# Minibinder design review: ribonuclease VapC

The target was ribonuclease VapC from a Dehalococcoidia bacterium.

Target sequence: MKYLLDTVTLSDPFAPRPNEGVAAWVASQPDDLLCTSVICLGEIRRGLAALGPGSKRSRIERWLADATAGLLEMPILPLTIEVAERWGSMIGLLERTGRRPQLIDSLIAATALVHGLTVVTRNTRDFESCGVVTLNPWT

Starting binder sequence: MARARRRERRRERRGLRRAFRNVYFLISRLDVFVENPGILPVIKALKEVLRKNAEKSPEAAEELLEELDEIEAEVREYARQ

This is the structural model for those sequences.
Amino acid sequence: MKYLLDTVTLSDPFAPRPNEGVAAWVASQPDDLLCTSVICLGEIRRGLAALGPGSKRSRIERWLADATAGLLEMPILPLTIEVAERWGSMIGLLERTGRRPQLIDSLIAATALVHGLTVVTRNTRDFESCGVVTLNPWT
Amino acid sequence: MARARRRERRRERRGLRRAFRNVYFLISRLDVFVENPGILPVIKALKEVLRKNAEKSPEAAEELLEELDEIEAEVREYARQ
């Protein structure tokens, strides 16, 4: 594994105007290099509350059920004890310097650091204080 | 609906699609919103990736190209009203 997809990258195909360059980048990667985080699935679930009842919401709910059942072809990394300890150390240091990344981004970053992964994101600035390598496929 | 049949085929043939794992994963999310013509450029891009790399697994590439043709046809049908 080399790349951890953040929520925006993971959910781009659900968007009204998915980015074909991002999709081509994902599709062209060697098969065992991509993963995502359980946190990203949680964020997709959180976003469903903003969708009214309808077919799109129901289909995303079914996609999430498939992901939870292990039917998708991409690894979904858990928040382990090691990730939690790495996260606590990172946040403790950043707080001493007055830096406060968003909680969700810091958990994704800690996961990436534990596994030696690059975070694939549209919003590289959101990860700048976390010390993780980022890649923006929208460029 | 054709979408439910596509989803069932993906479940039954996951082992055969290991050569194009990332394309399979993309298709599962594109198939959520076939009412959206905005996915047509993405479908085109995925077909190009499959054609360029078909020698990796000709059977898997053919199956995924056929699935993308089905999705594209459904998108175009929605566009006709």

All structures and binding effects described here were computed, not measured.

## L26M and P41H

In the starting binder, the first reference, L26 in helix 2 packed against target A23, V26 and A27, and P41 in helix 3 against target E20. In the L26M/P41H design, the predicted interaction was greatly weakened. H41 kept its contact, while M26 traded target A27 for P13. Branched leucine may fit this hydrophobic patch better than flexible methionine, although replacing the proline could also have mattered.

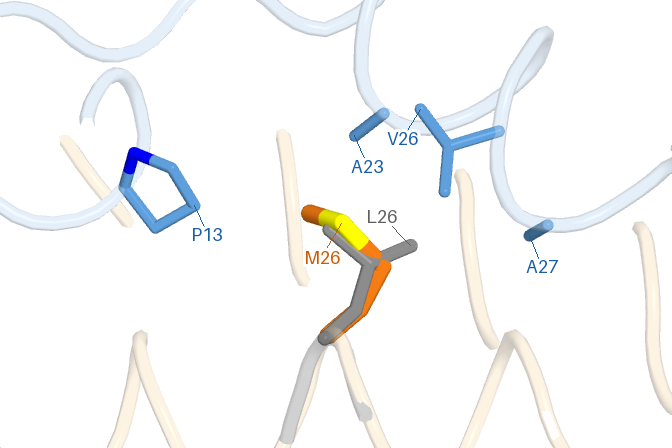
L26M beside target P13, A23, V26 and A27, with the old side chain gray, the new one orange and target residues blue. These views use one predicted model apiece and draw its polar contacts as dashes; the description keeps to bonds found in a majority of the models.

## L30Y and V34L

Binder L30 in helix 2 rested on target P13, while V34 in the following loop had no stable contact. With L30Y and V34L, the binder was expected to bind much less tightly. Y30 reached target P13 and P18 and L34 stayed free, but binder F25 and S28 lost contact with target W63. The larger ring may have disturbed the seating of helix 2.

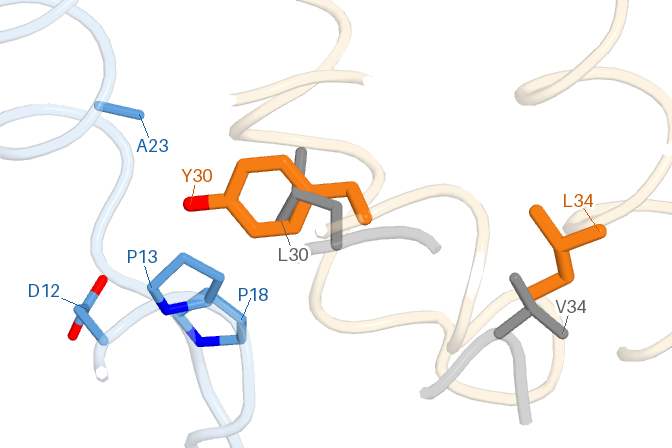
L30Y and V34L with target D12, P13, P18 and A23.

## R7A and E35D

Binder R7 in helix 1 lay against target R62 and formed a salt bridge with D66; the binder's loop residue E35 paired with target R59. Together, R7A and E35D were likely a setback. A7 made no lasting contact, D35 kept the salt bridge, and binder S28 lost its hydrogen bond to target W63. The shorter aspartate may have tugged on the loop to reach its partner.

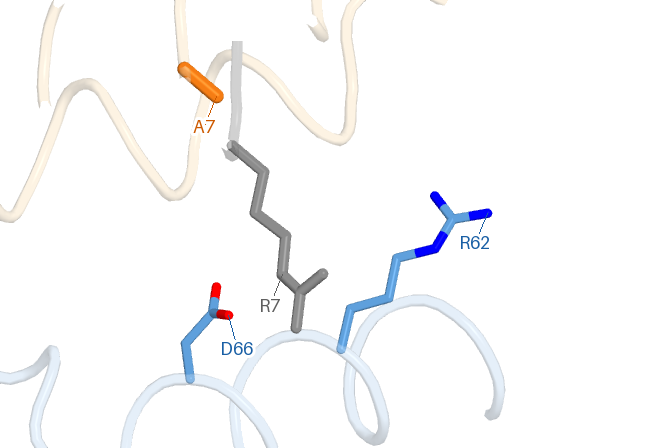
R7A beside target R62 and D66.

## R3I and L26R

Binder R3 in helix 1 sat against the like-charged target R59, and binder L26 covered target A23, V26 and A27. In predicted binding, the reference had a large advantage over R3I/L26R. I3 left the interface, and R26 touched target P13 and V26 but no longer A23 or A27. Placing a charge on a hydrophobic patch probably outweighed any relief from repulsion at position 3.

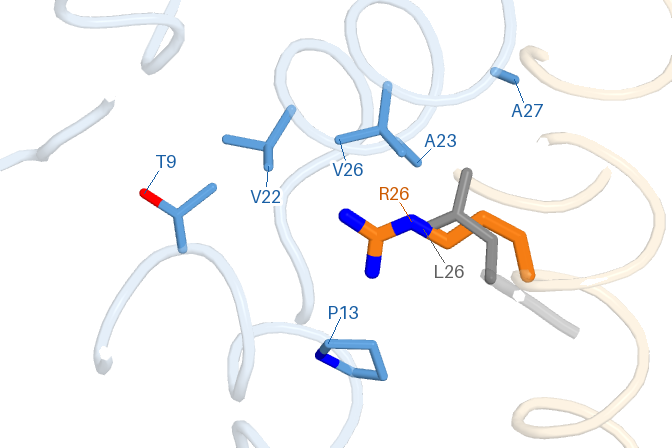
L26R among target residues including P13, A23, V26 and A27.

## F25V and E35L

Binder F25 in helix 2 nestled among target L10, W63, L72 and M74, while binder E35 paired with target R59. The F25V/E35L design was predicted to lose much of its affinity. V25 only grazed target E73, and L35 found no partner. The likely cost was giving up both aromatic packing and a polar loop contact with little in return.

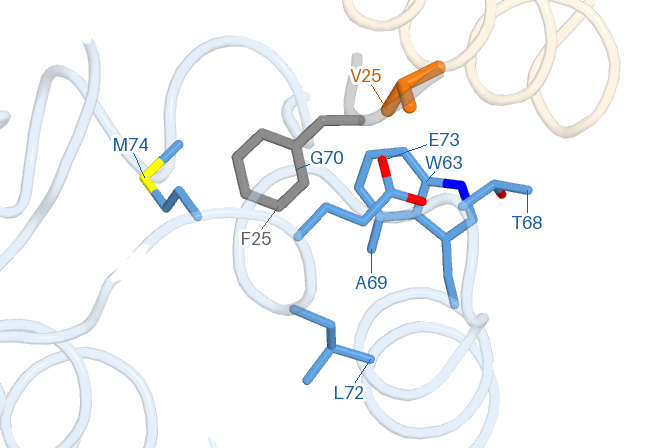
F25V with target residues including W63, L72, E73 and M74.

## F33W and G38L

The binder's loop residue F33 leaned on target K56, and its G38 in helix 3 brushed target P16 and P18. Against the reference, F33W/G38L likely lost on binding by a wide margin. Neither new side chain held a contact, and the binder shifted, losing helix 1 packing against target R59 and R62. Extra bulk, or the loss of glycine's backbone freedom, may have reshaped the loop.

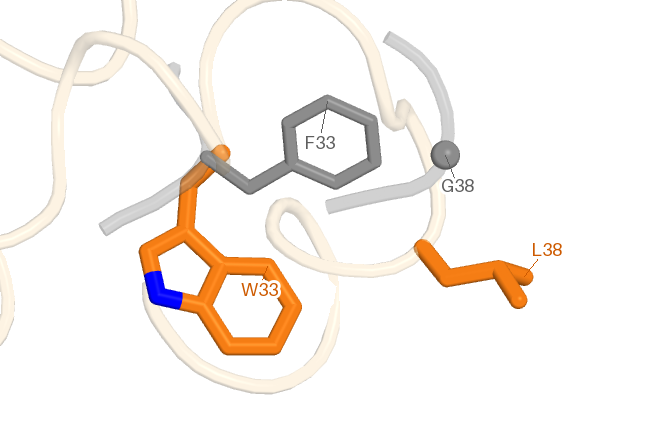
F33W and G38L, with the old binder laid onto the new pose and no target residue near enough to draw.

## E35Y and Y78G

Binder E35 formed the salt bridge to target R59, whereas binder Y78 in helix 4 had no regular partner on the target. In the E35Y/Y78G design, the modelled interaction was much weaker. Y35 only skimmed target K56 and R59, G78 made no contact, and binder V32 lost its backbone hydrogen bond to R59. The loop probably lost polar anchoring, and glycine may also have destabilized helix 4.

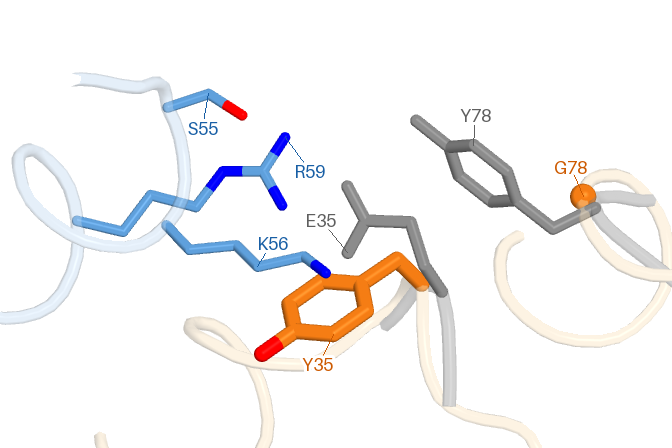
E35Y and Y78G with target S55, K56 and R59.

## R29F and V49I

Binder R29 in helix 2 hydrogen-bonded to the backbone of target L10 and lay across P13, F14 and W63. Binder V49 in helix 3 touched target A27. With R29F and V49I, the binder was expected to bind less tightly. Both new residues retained the packing, but phenylalanine could not donate the hydrogen bond, which suggested that this site favored a polar tip.

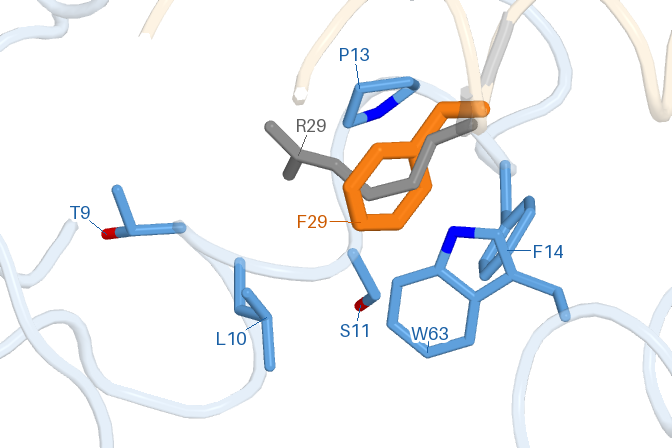
R29F among target residues including L10, P13, F14 and W63.

## R29Q and F33M

Binder R29 held the backbone of target L10, and binder F33 rested on target K56. R29Q with F33M was likely an improvement, and this design became the reference. Q29 kept arginine's hydrogen bond and packing without its charge, while M33 touched target F14 as well as K56. Binder Y24 also gained a hydrogen bond to the backbone of target L71. A neutral donor and a flexible hydrophobic chain may have suited the nonpolar surface around F14, though neither change was tested alone.

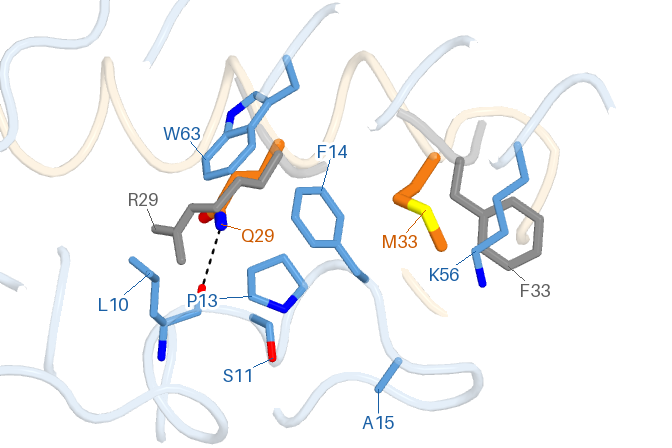
R29Q and F33M with target residues including L10, P13, F14, K56 and W63.

## A4E and R21N

Binder A4 in helix 1 had no stable contact; R21 in helix 2 touched target D31 and formed salt bridges with D32 and E73. A4E/R21N versus the reference was a near tie in predicted binding. E4 paired with target R62, and N21 retained only its contacts with target D31. The new salt bridge, with another between binder R17 and target D32, may have offset those lost.

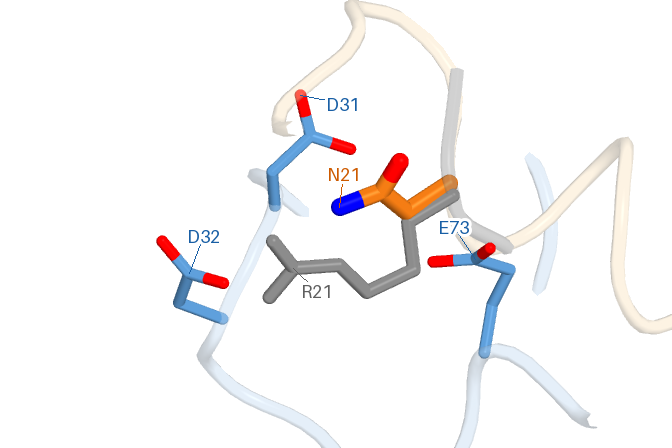
R21N beside target D31, D32 and E73.

## M33E and E35D

In the binder's loop, M33 packed against target F14 and K56, and E35 paired with target R59. The M33E/E35D design was predicted to lose a great deal of affinity. It docked differently, with E33 against target L103 and D35 unpaired. Since E35D had earlier kept its salt bridge, the charge at position 33 seemed the likelier cause of the move.

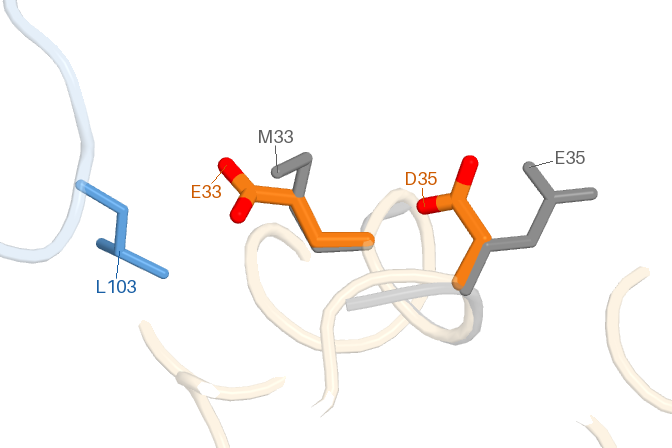
M33E and E35D with target L103, the old binder laid onto the new pose.

## R7I and F25N

Binder R7 engaged target R62 and D66, and binder F25 sat among target L10, W63, L72 and M74. Against the reference, R7I/F25N likely came out about even on binding. I7 lost those contacts, while N25 lay against target L72 and E73 and hydrogen-bonded to the E73 backbone. That bond, unavailable to valine, may have compensated for the missing ring. The salt bridge at position 7 appeared dispensable.

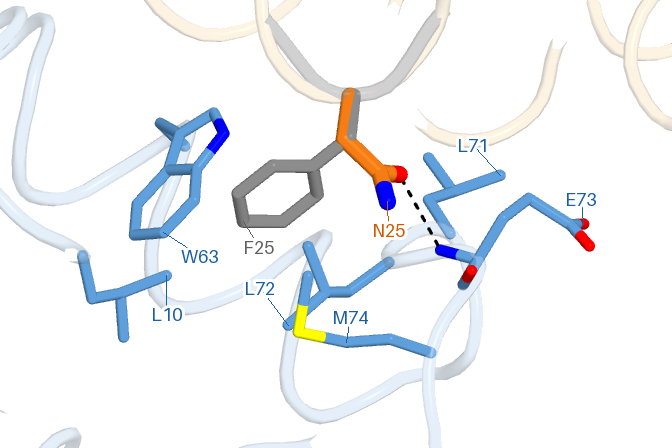
F25N with target residues including L10, W63, L72, E73 and M74.

## R17K and N22W

Binder R17 in helix 1 had no consistent partner. N22 in helix 2 hydrogen-bonded to the target backbone at V26 and Q29 and touched V26, A27 and L34. In the R17K/N22W design, the predicted interaction was roughly preserved. K17 stayed free, while W22 bonded to the target backbone at Q29 and P30 and extended its packing to M74 and P75. Tryptophan probably substituted because it too could donate a hydrogen bond, though salt bridges lost elsewhere may have cancelled any gain.

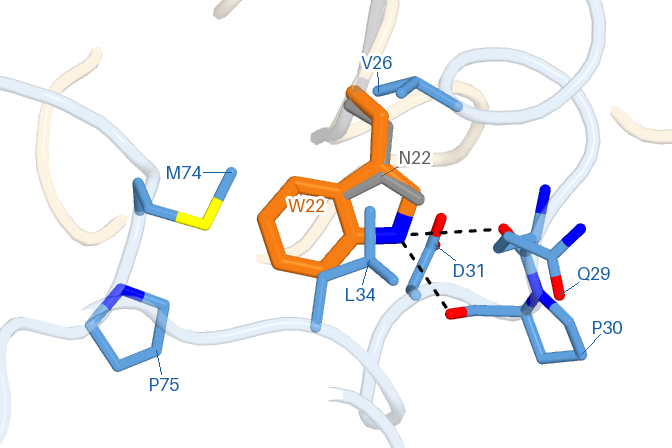
N22W among target V26, Q29, P30, D31, L34, M74 and P75.

## N22A and E35R

Binder N22 gripped the target backbone at V26 and Q29, and binder E35 paired with target R59. With N22A and E35R, the binder was expected to bind far less tightly. Neither replacement kept a stable contact. Alanine's side chain could not hydrogen-bond, and arginine may have been repelled by R59; either could account for the loss.

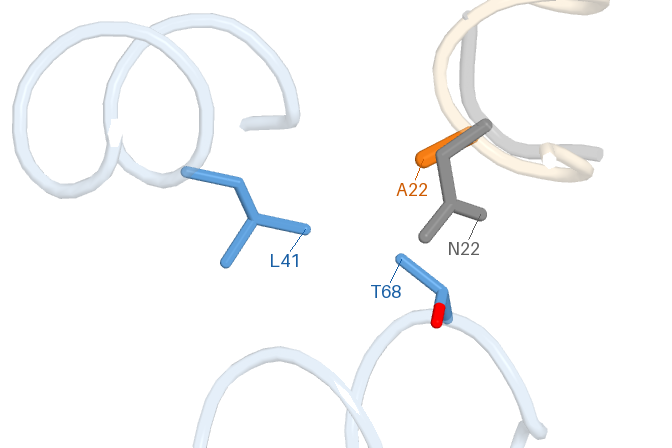
N22A with target L41 and T68, the old binder laid onto the new pose.

## R7Y and E35Q

Binder R7 and E35 formed salt bridges with target D66 and R59, respectively. R7Y with E35Q was likely a wash. Y7 packed against D66 and hydrogen-bonded to it, Q35 bonded to target S55, and binder Y78 picked up R59. Neutral hydrogen bonds apparently could stand in for the charge pairs.

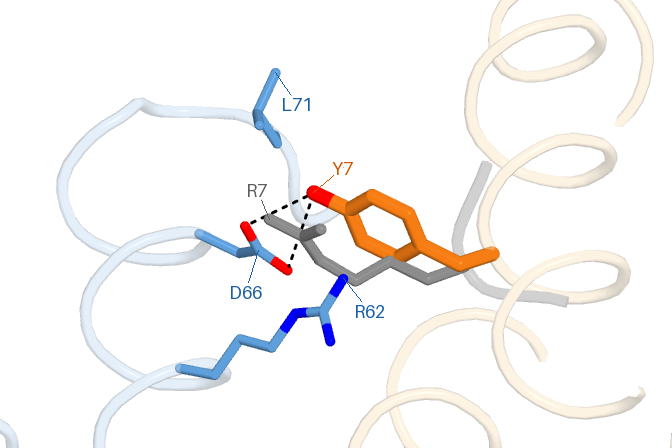
R7Y beside target R62, D66 and L71.

## R21M and Y24F

In binder helix 2, R21 paired with target D32 and E73, and Y24 bonded to the backbone of target L71 while touching L72 and E73. Between R21M/Y24F and the reference, predicted binding was about level. M21 still lay against target D31 and E73, and F24 against target L72 and E73. Packing seemed to matter more here than the lost salt bridges and hydroxyl bond.

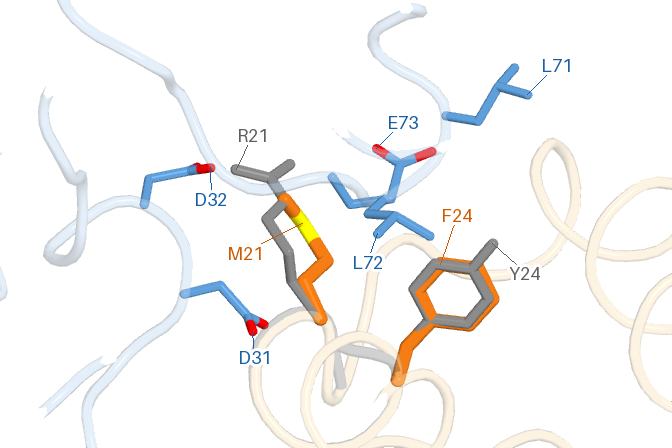
R21M and Y24F with target D31, D32, L71, L72 and E73.

## A4E and R17Y

Neither A4 nor R17 in binder helix 1 contacted the target consistently. The A4E/R17Y design was predicted to gain affinity and became the reference. E4 again formed a salt bridge with target R62, while Y17 had no stable contact. An acid facing this basic stretch of the target was the simplest explanation, although A4E had only tied when combined with R21N, and Y17 may have helped indirectly.

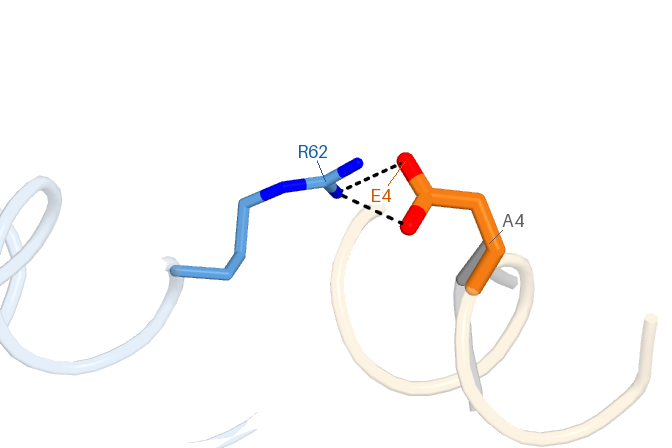
A4E beside target R62.

## R21H and A45E

Binder R21 touched target D31 and paired with D32 and E73, while binder A45 in helix 3 just reached target E20 and A24. Against the reference, R21H/A45E likely lost heavily on binding. The binder could not be placed reliably, so no contacts explained the result. Position 21 had tolerated other neutral residues, making crowding by E45, or its repulsion from target E20, a tentative explanation.

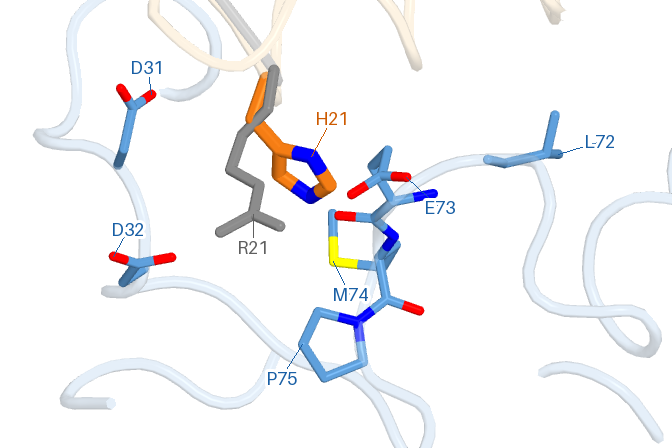
R21H near target residues including D31, D32 and E73, with the variant laid onto the earlier design's pose.

## N22K and Q29R

Binder N22 bonded to the target backbone at V26 and Q29, and the binder's own Q29 to the backbone of target L10. In the N22K/Q29R design, the computed interaction was sharply weakened. K22 gained a salt bridge with target D31 but lost the bond to V26, while R29 kept the bond to target L10. Binder R18 also lost its salt bridge with target E73. These losses, or the restored charge at position 29, may have contributed, but the contacts did not clearly explain so large a drop.

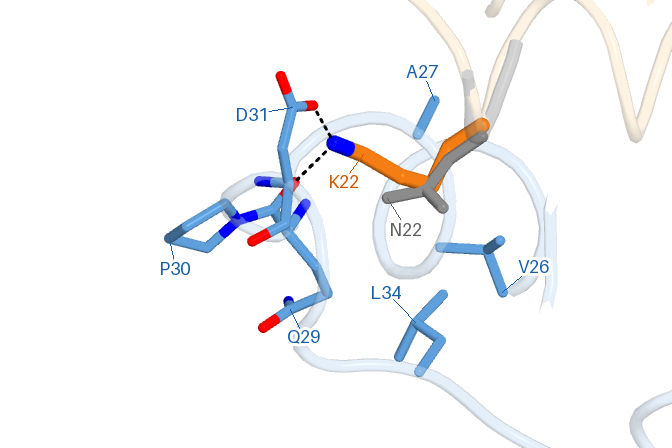
N22K among target V26, A27, Q29, P30, D31 and L34.

## What the predictions favored

The best design carried A4E, R17Y, R29Q and F33M. It was predicted to bind far better than the starting binder, with a confidently modelled interface.

Final binder sequence: MARERRRERRRERRGLYRAFRNVYFLISQLDVMVENPGILPVIKALKEVLRKNAEKSPEAAEELLEELDEIEAEVREYARQ

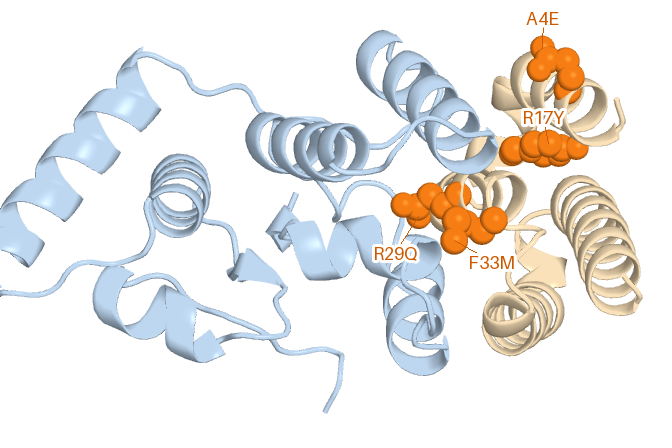
The final complex, with the target pale blue, the binder pale orange and side chains that differ from the start as orange spheres.

Because changes always came in pairs, preferences at single positions remain inferences. Binder helix 2 carried the core of the interface. There the predictions favored leucine at 26, against target A23, V26 and A27, and neutral hydrogen-bond donors facing the target backbone: glutamine at 29 and asparagine or tryptophan at 22. Position 25 accepted phenylalanine for packing or asparagine for a backbone bond, while 21 and 24 tolerated nonpolar replacements that preserved packing.

Outside that helix, the predictions favored methionine at binder position 33, beside target F14, and glutamate or glutamine at 35, within reach of target R59 or S55. An acid at 4 complemented target R62, whereas 7 was permissive.

Designs were predicted to fare worse with arginine or methionine at 26, alanine or lysine at 22, valine at 25, phenylalanine or arginine at 29, or glutamate or tryptophan at 33. The same held for added bulk at 30 or 38, for R21H with A45E, and for a shorter, hydrophobic, aromatic or positive side chain at 35.